Reading a binder for a HORMA domain, one candidate at a time

The target is a HORMA domain-containing protein from the fungal family Tulasnellaceae: MPPPSQPVIALRGSATAIADYLRYAIYSILFLRGVYAIEDFMVVNKFDLELLIATNEELETYVSSVLSQVEQWLMTQTINQVVLVIVSKETKLTLERWVFDVKALEPPPGAPPKPESEVQAEVRSMLAGIRGTISMLSDIQEPALCNILAYIKDDGQDAAADGWEDTHTHAIEMDSATEVKLKKASTAVHQIQATIVYRDD
The binder is a 72-residue miniprotein, which begins as: MELTEELREEAEAFVEFALAQRDGIGEGDKKVMPFMFYYDGDIIIVFLKFRPDDDFDDALDRLEERLLEKLS

The two are predicted to dock like this:
């Protein structure tokens, strides 16, 4: 039995699990932060939790398409971050950012696979942590929208000149921003950690 | 084929927003953002990659090229 087929199977299963976590985290954030209303979601049971999936076609298509692409980047281990940005419709200013840091893990050769129940428990804990963190935030007092960004590794395809590329740092518009890091969750081959960055008012 | 005025306005707003999402200088990572729009009753999403030195006109030209390619 060639060993390479086992790492590919584990990598795909891990990428799917991380994408599933991101889906439920994003929907929870969008609902609990008031970006989308309750009628845009329905309740499902997953990870022994009552979680949300979108019934709003635009939202569902947007999130599913993004996460399908993120899943591919997880498979190629080229993704560093997924960021959910919440923006004021009126001012266009960023109200908060939910940063999901992703990194690859290299399990030792011969290590037993991480039990599925342990992965699910970590995912449950991370999703509960999101809800707990949101309960401590002030409500968003204005209509908002969201955007998702991804940061992927530069593979050198568009070779830039070596040397200094000068871009001035702009003035910080969120001088009173606060960061809160949540607990990490891991599969056998990926680790993910959420951080919220929001304005202190 | 030519983009509708409405889609062009959405593309401009998207590029303006995407460029405003600044990262730390010198990180080297590419920023990727999905642009979602309607065409002929379908929802279509195009992913746009941004480089550190992109300006509005360059990014917009590239997005418009991708939109025309996707719609052809």

HORMA domains are known as protein-protein interaction modules. Here the binder lies along the edge of a target strand, where Lys30 and Val32 in its first strand make backbone hydrogen bonds with the target's Ile152 and Ala150. Around that strand the target offers three surfaces. One is a nonpolar patch of Val85, Val87 and Leu149, which meets the binder's Phe17 and Met33. Another is a helix running from Glu57 to Trp73, which meets the binder's Met36, Ile43 and Phe47. The third is an acidic corner at Asp154, Asp155 and Asp158, which meets the binder's Lys30. Structures and outcomes alike are computed, and no experiment has yet tested them.

Each candidate changes the parent sequence, meaning the best design so far.

What happens if the binder's Asp29 to Glu joins Ile43 to Tyr? Asp29 hydrogen-bonds to the target's Asn80, while Ile43 rests on Glu57, Glu58 and Thr61.
Prediction: the candidate is superior by the score, and both mutations enter the parent sequence. Glu29 keeps its hydrogen bond and Tyr43 covers the same three residues, though the pose shifts. Tyrosine's larger aromatic ring may cover that surface better, but the pair is not separated.

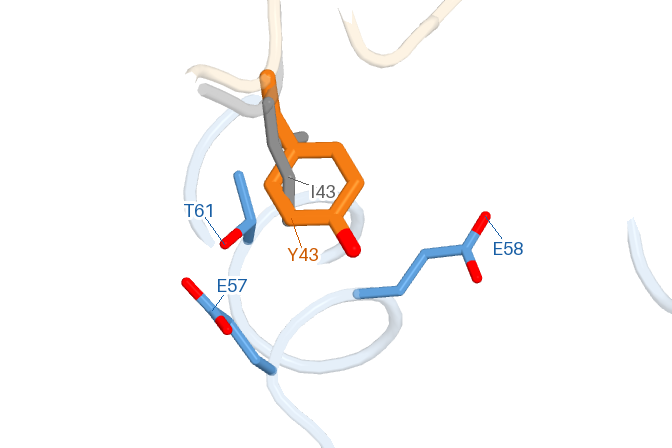
Close-up of Ile43 to Tyr, with the old side chain gray, the new one orange and the target's Glu57, Glu58 and Thr61 blue. Throughout, dashed lines are the polar contacts of just the one model drawn; some don't hold up in repeat predictions, and the text doesn't count them.

What if Tyr43 goes back to Ile, together with Ala13 to Ser and Lys31 to Tyr? Ala13 has no steady target contact, and Lys31 lies against the target's Tyr151.
Prediction: this candidate is inferior by the score, so the parent sequence stands. Tyr31 adds contact with Leu149 and Ile43 meets the same trio as before, but the binder's Asp23 loses a salt bridge with the target's Arg97. That lost charge pairing may contribute.

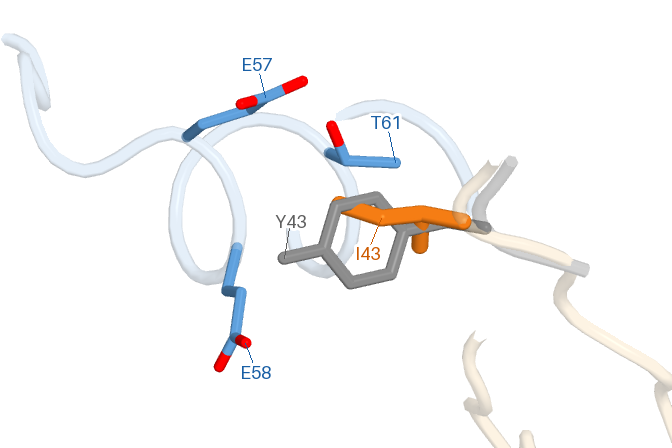
Close-up of Tyr43 to Ile beside the target's Glu57, Glu58 and Thr61.

Can a smaller side chain serve at position 36? Met36 to Val is paired with Asp53 to Ser. Met36 touches the target's Glu58, Thr61 and Tyr62, and Asp53 touches nothing steadily.
Prediction: a large loss, and neither mutation is kept. The model finds no reliable placement, so the new contacts cannot be read. Valine is shorter than methionine and may not reach as far.

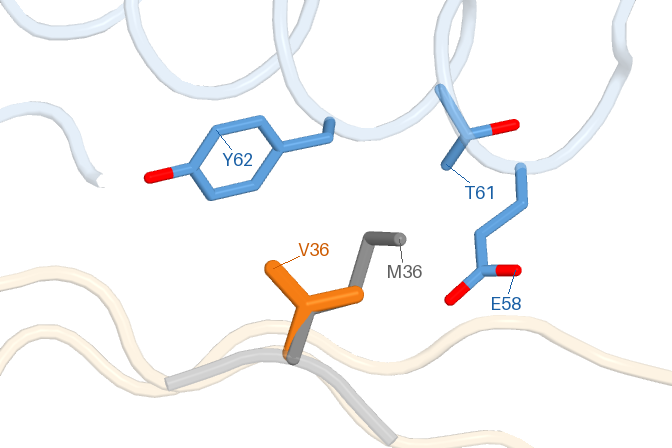
Close-up of Met36 to Val beside the target's Glu58, Thr61 and Tyr62.

Would leucine do instead? Met36 to Leu comes with Arg22 to Ile, where Arg22 only grazes the target's Arg97 and Ile172.
Prediction: binding is expected to weaken greatly, and the parent sequence is unchanged. Again no placement is trustworthy. Leucine is nonpolar, as methionine is, so greasiness alone probably does not satisfy this position, although the change at 22 may share the blame.

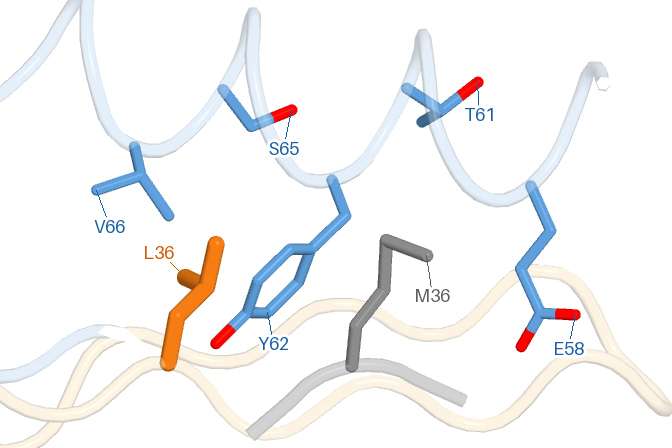
Close-up of Met36 to Leu, the variant laid onto the earlier design's pose, with the target's Glu58, Thr61, Tyr62, Ser65 and Val66.

How does the loop respond to Gly28 to Ala, combined with Arg22 to Gln? Gly28 makes a backbone hydrogen bond with the target's Asp154.
Prediction: a loss, and both mutations are dropped. Ala28 keeps that bond, Gln22 grazes Ile172 and Glu173, and Lys31 even gains Leu149. The contacts do not explain the result.

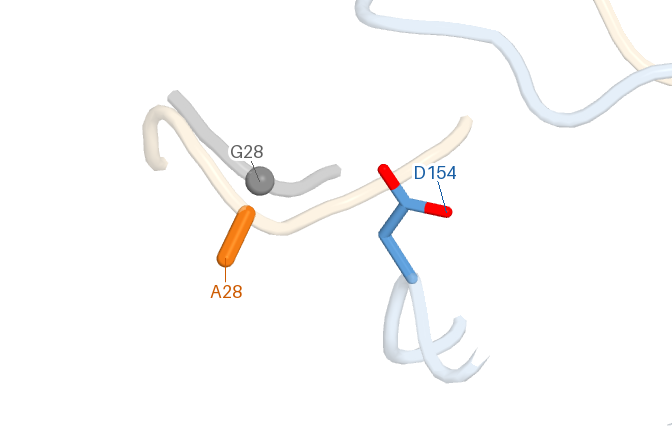
Close-up of Gly28 to Ala, the old binder laid onto the new pose, with the target's Asp154.

Does the nonpolar patch need Phe17? This candidate has Phe17 to Gln, Pro52 to Glu and Asp53 to Ser. Phe17 packs against the target's Val87 and Asn147; the other two have no steady contact.
Prediction: practically no change, so the parent sequence stays. Gln17 merely brushes Leu145 and Asn147, and Glu52 brushes Asp166. The pose shifts, bringing Lys31 onto Leu149 and Val32 onto Ala150, which may offset what Phe17 gave up.

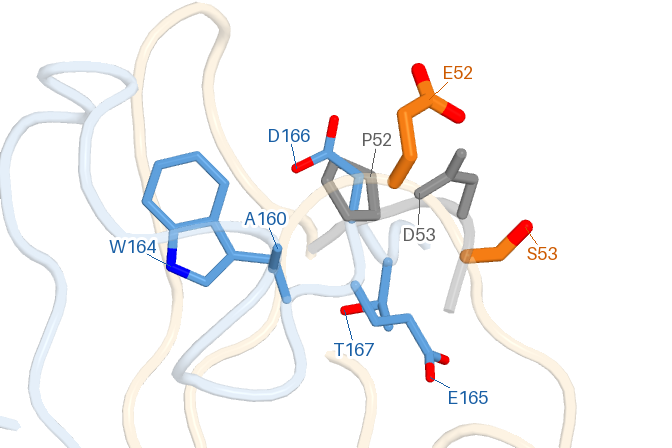
Close-up of Pro52 to Glu and Asp53 to Ser, with the target's Ala160, Trp164, Glu165, Asp166 and Thr167.

What about a polar side chain at 36? Met36 to Gln arrives with Gly24 to Tyr and Gly26 to Arg. Gly24 grazes the target's Tyr151, Gly26 has no steady contact, and Met36 still covers Glu58, Thr61 and Tyr62.
Prediction: a gain, and all three mutations are carried forward. Gln36 hydrogen-bonds to the backbone of Glu58 and Tyr62, Tyr24 packs against Asp166, and Arg26 lightly touches Gln81, Trp164 and Thr169. Glutamine's polar amide probably suits the exposed backbone there, but the three are not tested apart.

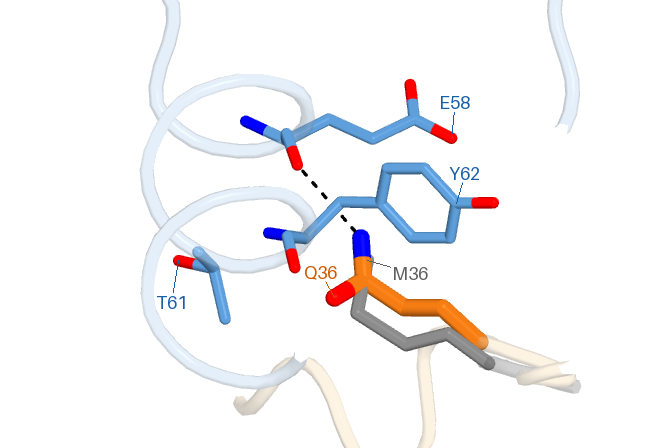
Close-up of Met36 to Gln beside the target's Glu58, Thr61 and Tyr62.

Should position 31 be charged or greasy? The mutations are Lys31 to Leu and Ile45 to Val. Lys31 touches the target's Tyr151, and Ile45 touches Ser65.
Prediction: the score favors this candidate, which becomes the parent sequence. Leu31 reaches both Leu149 and Tyr151, while Val45 stays on Ser65. As the pose shifts, Gln21 gains a hydrogen bond to Arg97, and Asp23 loses its salt bridge with that same residue. A nonpolar side chain plausibly fits better beside Leu149.

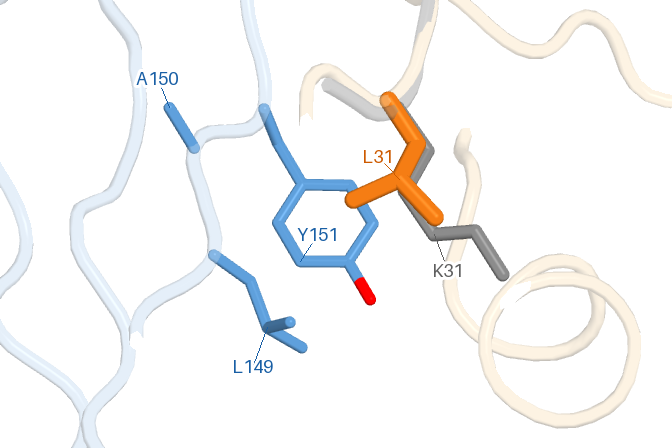
Close-up of Lys31 to Leu beside the target's Leu149, Ala150 and Tyr151.

Can the loop before the first strand be improved with Ile25 to Leu and Glu27 to Pro? Ile25 packs against the target's Tyr151, and Glu27 has no steady contact.
Prediction: binding is predicted to strengthen, and both mutations are kept. Leu25 still packs against Tyr151 and Pro27 still touches nothing steadily, so the contacts leave the gain unexplained.

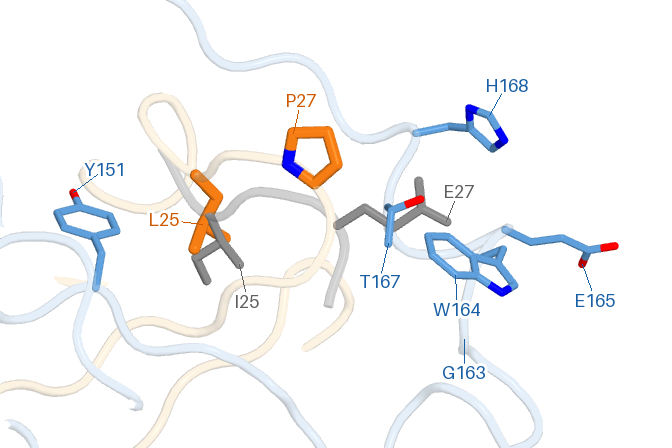
Close-up of Ile25 to Leu and Glu27 to Pro, with the target's Tyr151, Gly163, Trp164, Glu165, Thr167 and His168.

What if the lysine at the acidic corner is given up? Lys30 to Tyr joins Asp55 to Arg and Ala59 to Ser. Lys30 forms a salt bridge with the target's Asp154 and packs against Ile152 and Asp154; the other two lack steady contacts.
Prediction: superior by the score, with all three mutations carried forward. Tyr30 loses the salt bridge but keeps the packing and the backbone hydrogen bond with Ile152. Its aromatic ring may repay the lost charge pairing by covering Ile152.

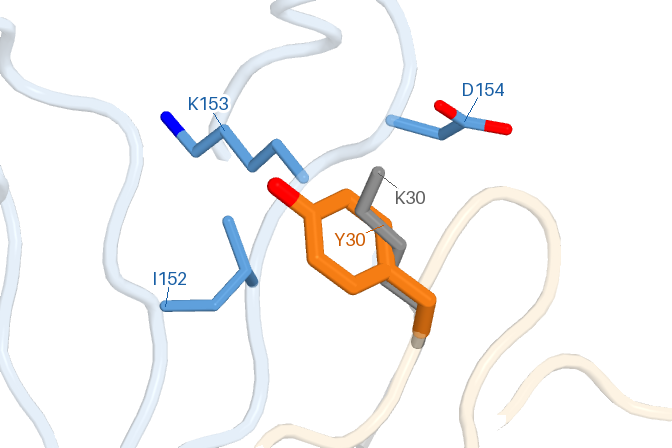
Close-up of Lys30 to Tyr beside the target's Ile152, Lys153 and Asp154.

How much does the side chain at 43 matter? Tyr43 to Gly is tried with Arg22 to Leu. Tyr43 covers the target's Glu57, Glu58 and Thr61, while Arg22 now has no steady contact.
Prediction: a loss, so the parent sequence remains. Gly43 only skims Thr61, and Gln36 loses its hydrogen bond to the backbone of Tyr62. Glycine has no side chain to cover the surface, a likely part of the cause.

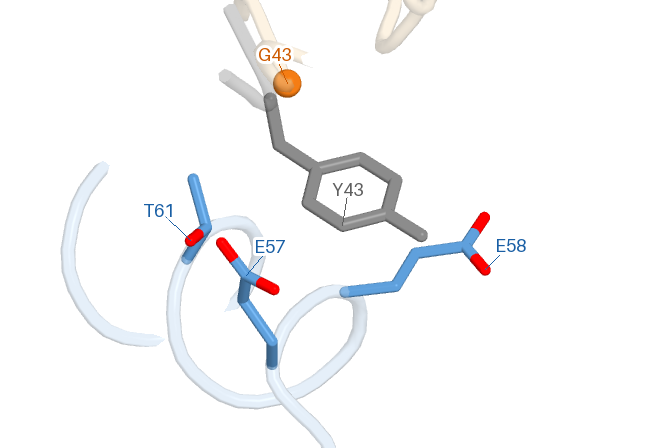
Close-up of Tyr43 to Gly beside the target's Glu57, Glu58 and Thr61.

Does lysine deserve a second chance at 30? Tyr30 to Lys is paired with Phe47 to Leu. Tyr30 packs against the target's Ile152 and Asp154, and Phe47 against Ser65, Val66 and Gln69.
Prediction: the candidate is predicted to weaken binding, and neither mutation is kept. Lys30 holds Ile152 but not Asp154, and Leu47 keeps only Gln69. Leucine is smaller than phenylalanine, which may account for some of the lost contact.

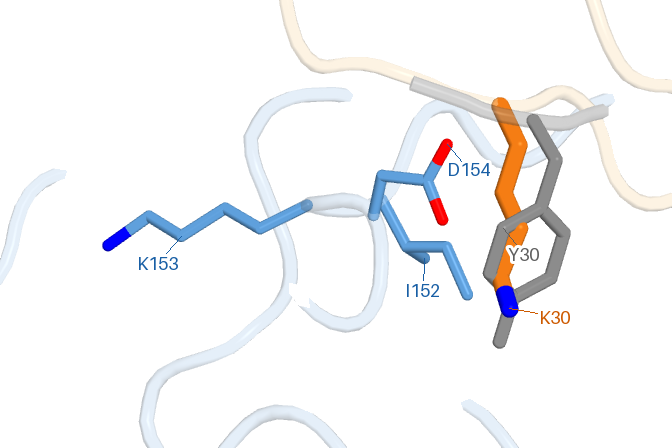
Close-up of Tyr30 to Lys, tried with Phe47 to Leu, beside the target's Ile152, Lys153 and Asp154.

And if Tyr30 to Lys comes instead with Ala20 to Ser and Met33 to Ala? Ala20 has no steady contact, and Met33 packs against the target's Asn147 and Leu149.
Prediction: far inferior by the score; the parent sequence holds. Lys30 retains its partner's contacts with Ile152 and Asp154, but Ala33 scarcely meets Leu149. Alanine is probably too short to fill methionine's place.

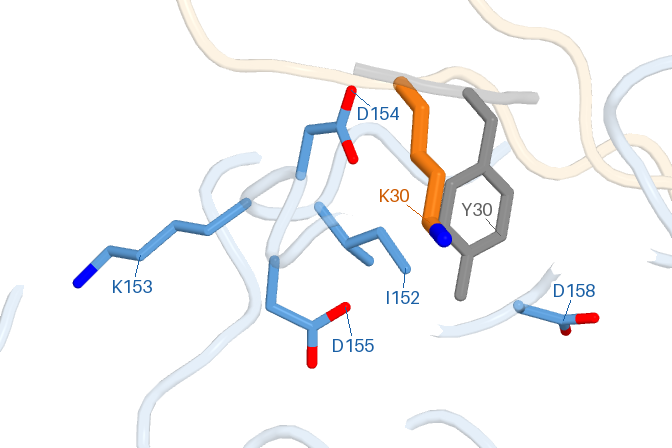
Close-up of Tyr30 to Lys, tried with Ala20 to Ser and Met33 to Ala, beside the target's Ile152, Lys153, Asp154, Asp155 and Asp158.

What do Asp23 to Pro and Lys49 to Glu do? Asp23 brushes the target's His170, and Lys49 has no steady contact.
Prediction: roughly level with the parent sequence, which is retained. Pro23 gains a backbone hydrogen bond with His168, and Glu49 still touches nothing steadily. The contacts do not show why the extra bond brings no clear gain.

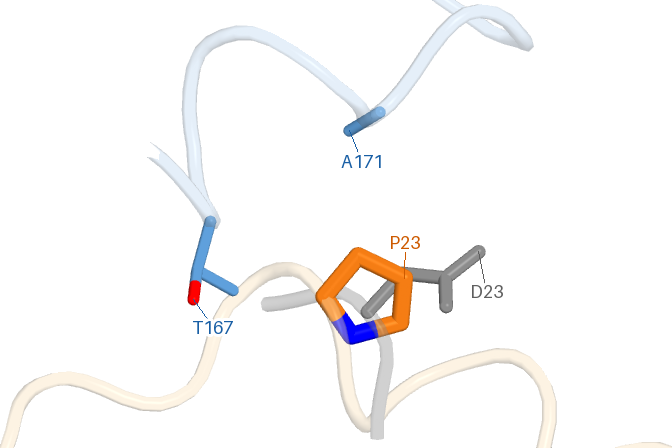
Close-up of Asp23 to Pro beside the target's Thr167 and Ala171.

Could glutamine work at 43 as it does at 36? Tyr43 to Gln is joined by Tyr30 to Lys. The two tyrosines still cover Glu57, Glu58 and Thr61, and Ile152 and Asp154, respectively.
Prediction: a large loss, and both mutations are rejected. Gln43 hydrogen-bonds to the backbone of Glu58, but Gln36 loses its own hydrogen bonds to the backbone of Glu58 and Tyr62. Losing the aromatic ring at 43 may add to the damage.

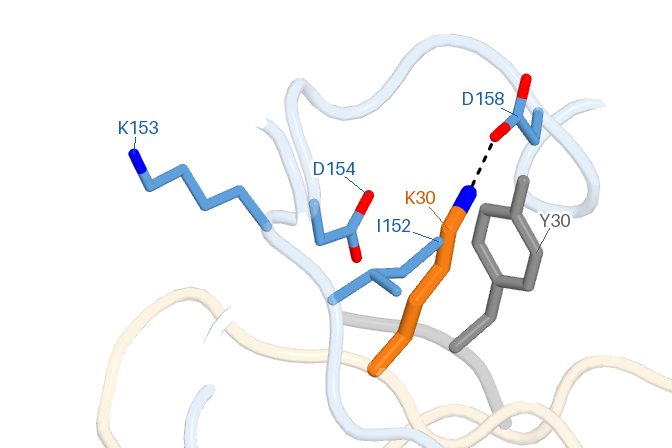
Close-up of Tyr30 to Lys, tried with Tyr43 to Gln, beside the target's Ile152, Lys153, Asp154 and Asp158.

The parent sequence left standing is the overall best, predicted to bind far more strongly than the starting design: MELTEELREEAEAFVEFALAQRDYLRPGEYLVMPFQFYYDGDYIVVFLKFRPDDRFDDSLDRLEERLLEKLS

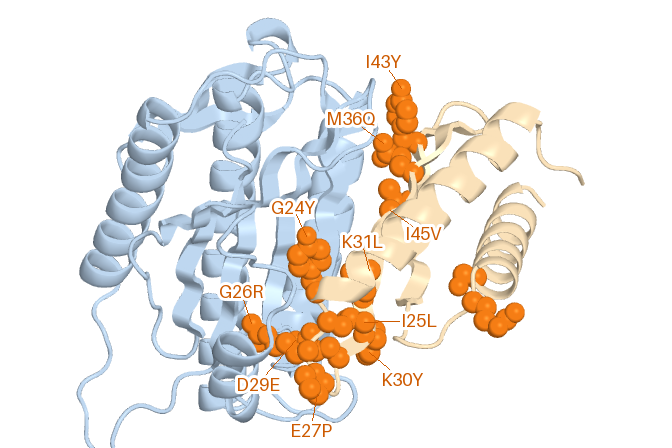
The whole final complex, with the target pale blue, the binder pale orange and the side chains that differ from the start as orange spheres.

What does this target want from a binder? The predictions favor a first strand that keeps its backbone hydrogen bonds with the target's Ile152 and Ala150. Along it, position 31 does best as leucine, against Leu149 and Tyr151, and position 33 as methionine. Position 30 favors tyrosine: lysine does worse in all three returns, though always with other mutations. Position 36 seems to want a long, unbranched side chain that can hydrogen-bond to the target's helix backbone; glutamine fares well, while valine and leucine fare badly. Position 43 favors tyrosine over isoleucine, glycine and glutamine, and phenylalanine at 47 looks worth keeping. In the final model, Arg26 and Arg51 also form salt bridges with the target's Asp101 and Asp154. The predictions advise against trimming the side chains at 33 and 43, and against trusting added charge or a single new hydrogen bond to make up for lost packing. Because every candidate combines mutations, each of these preferences remains provisional.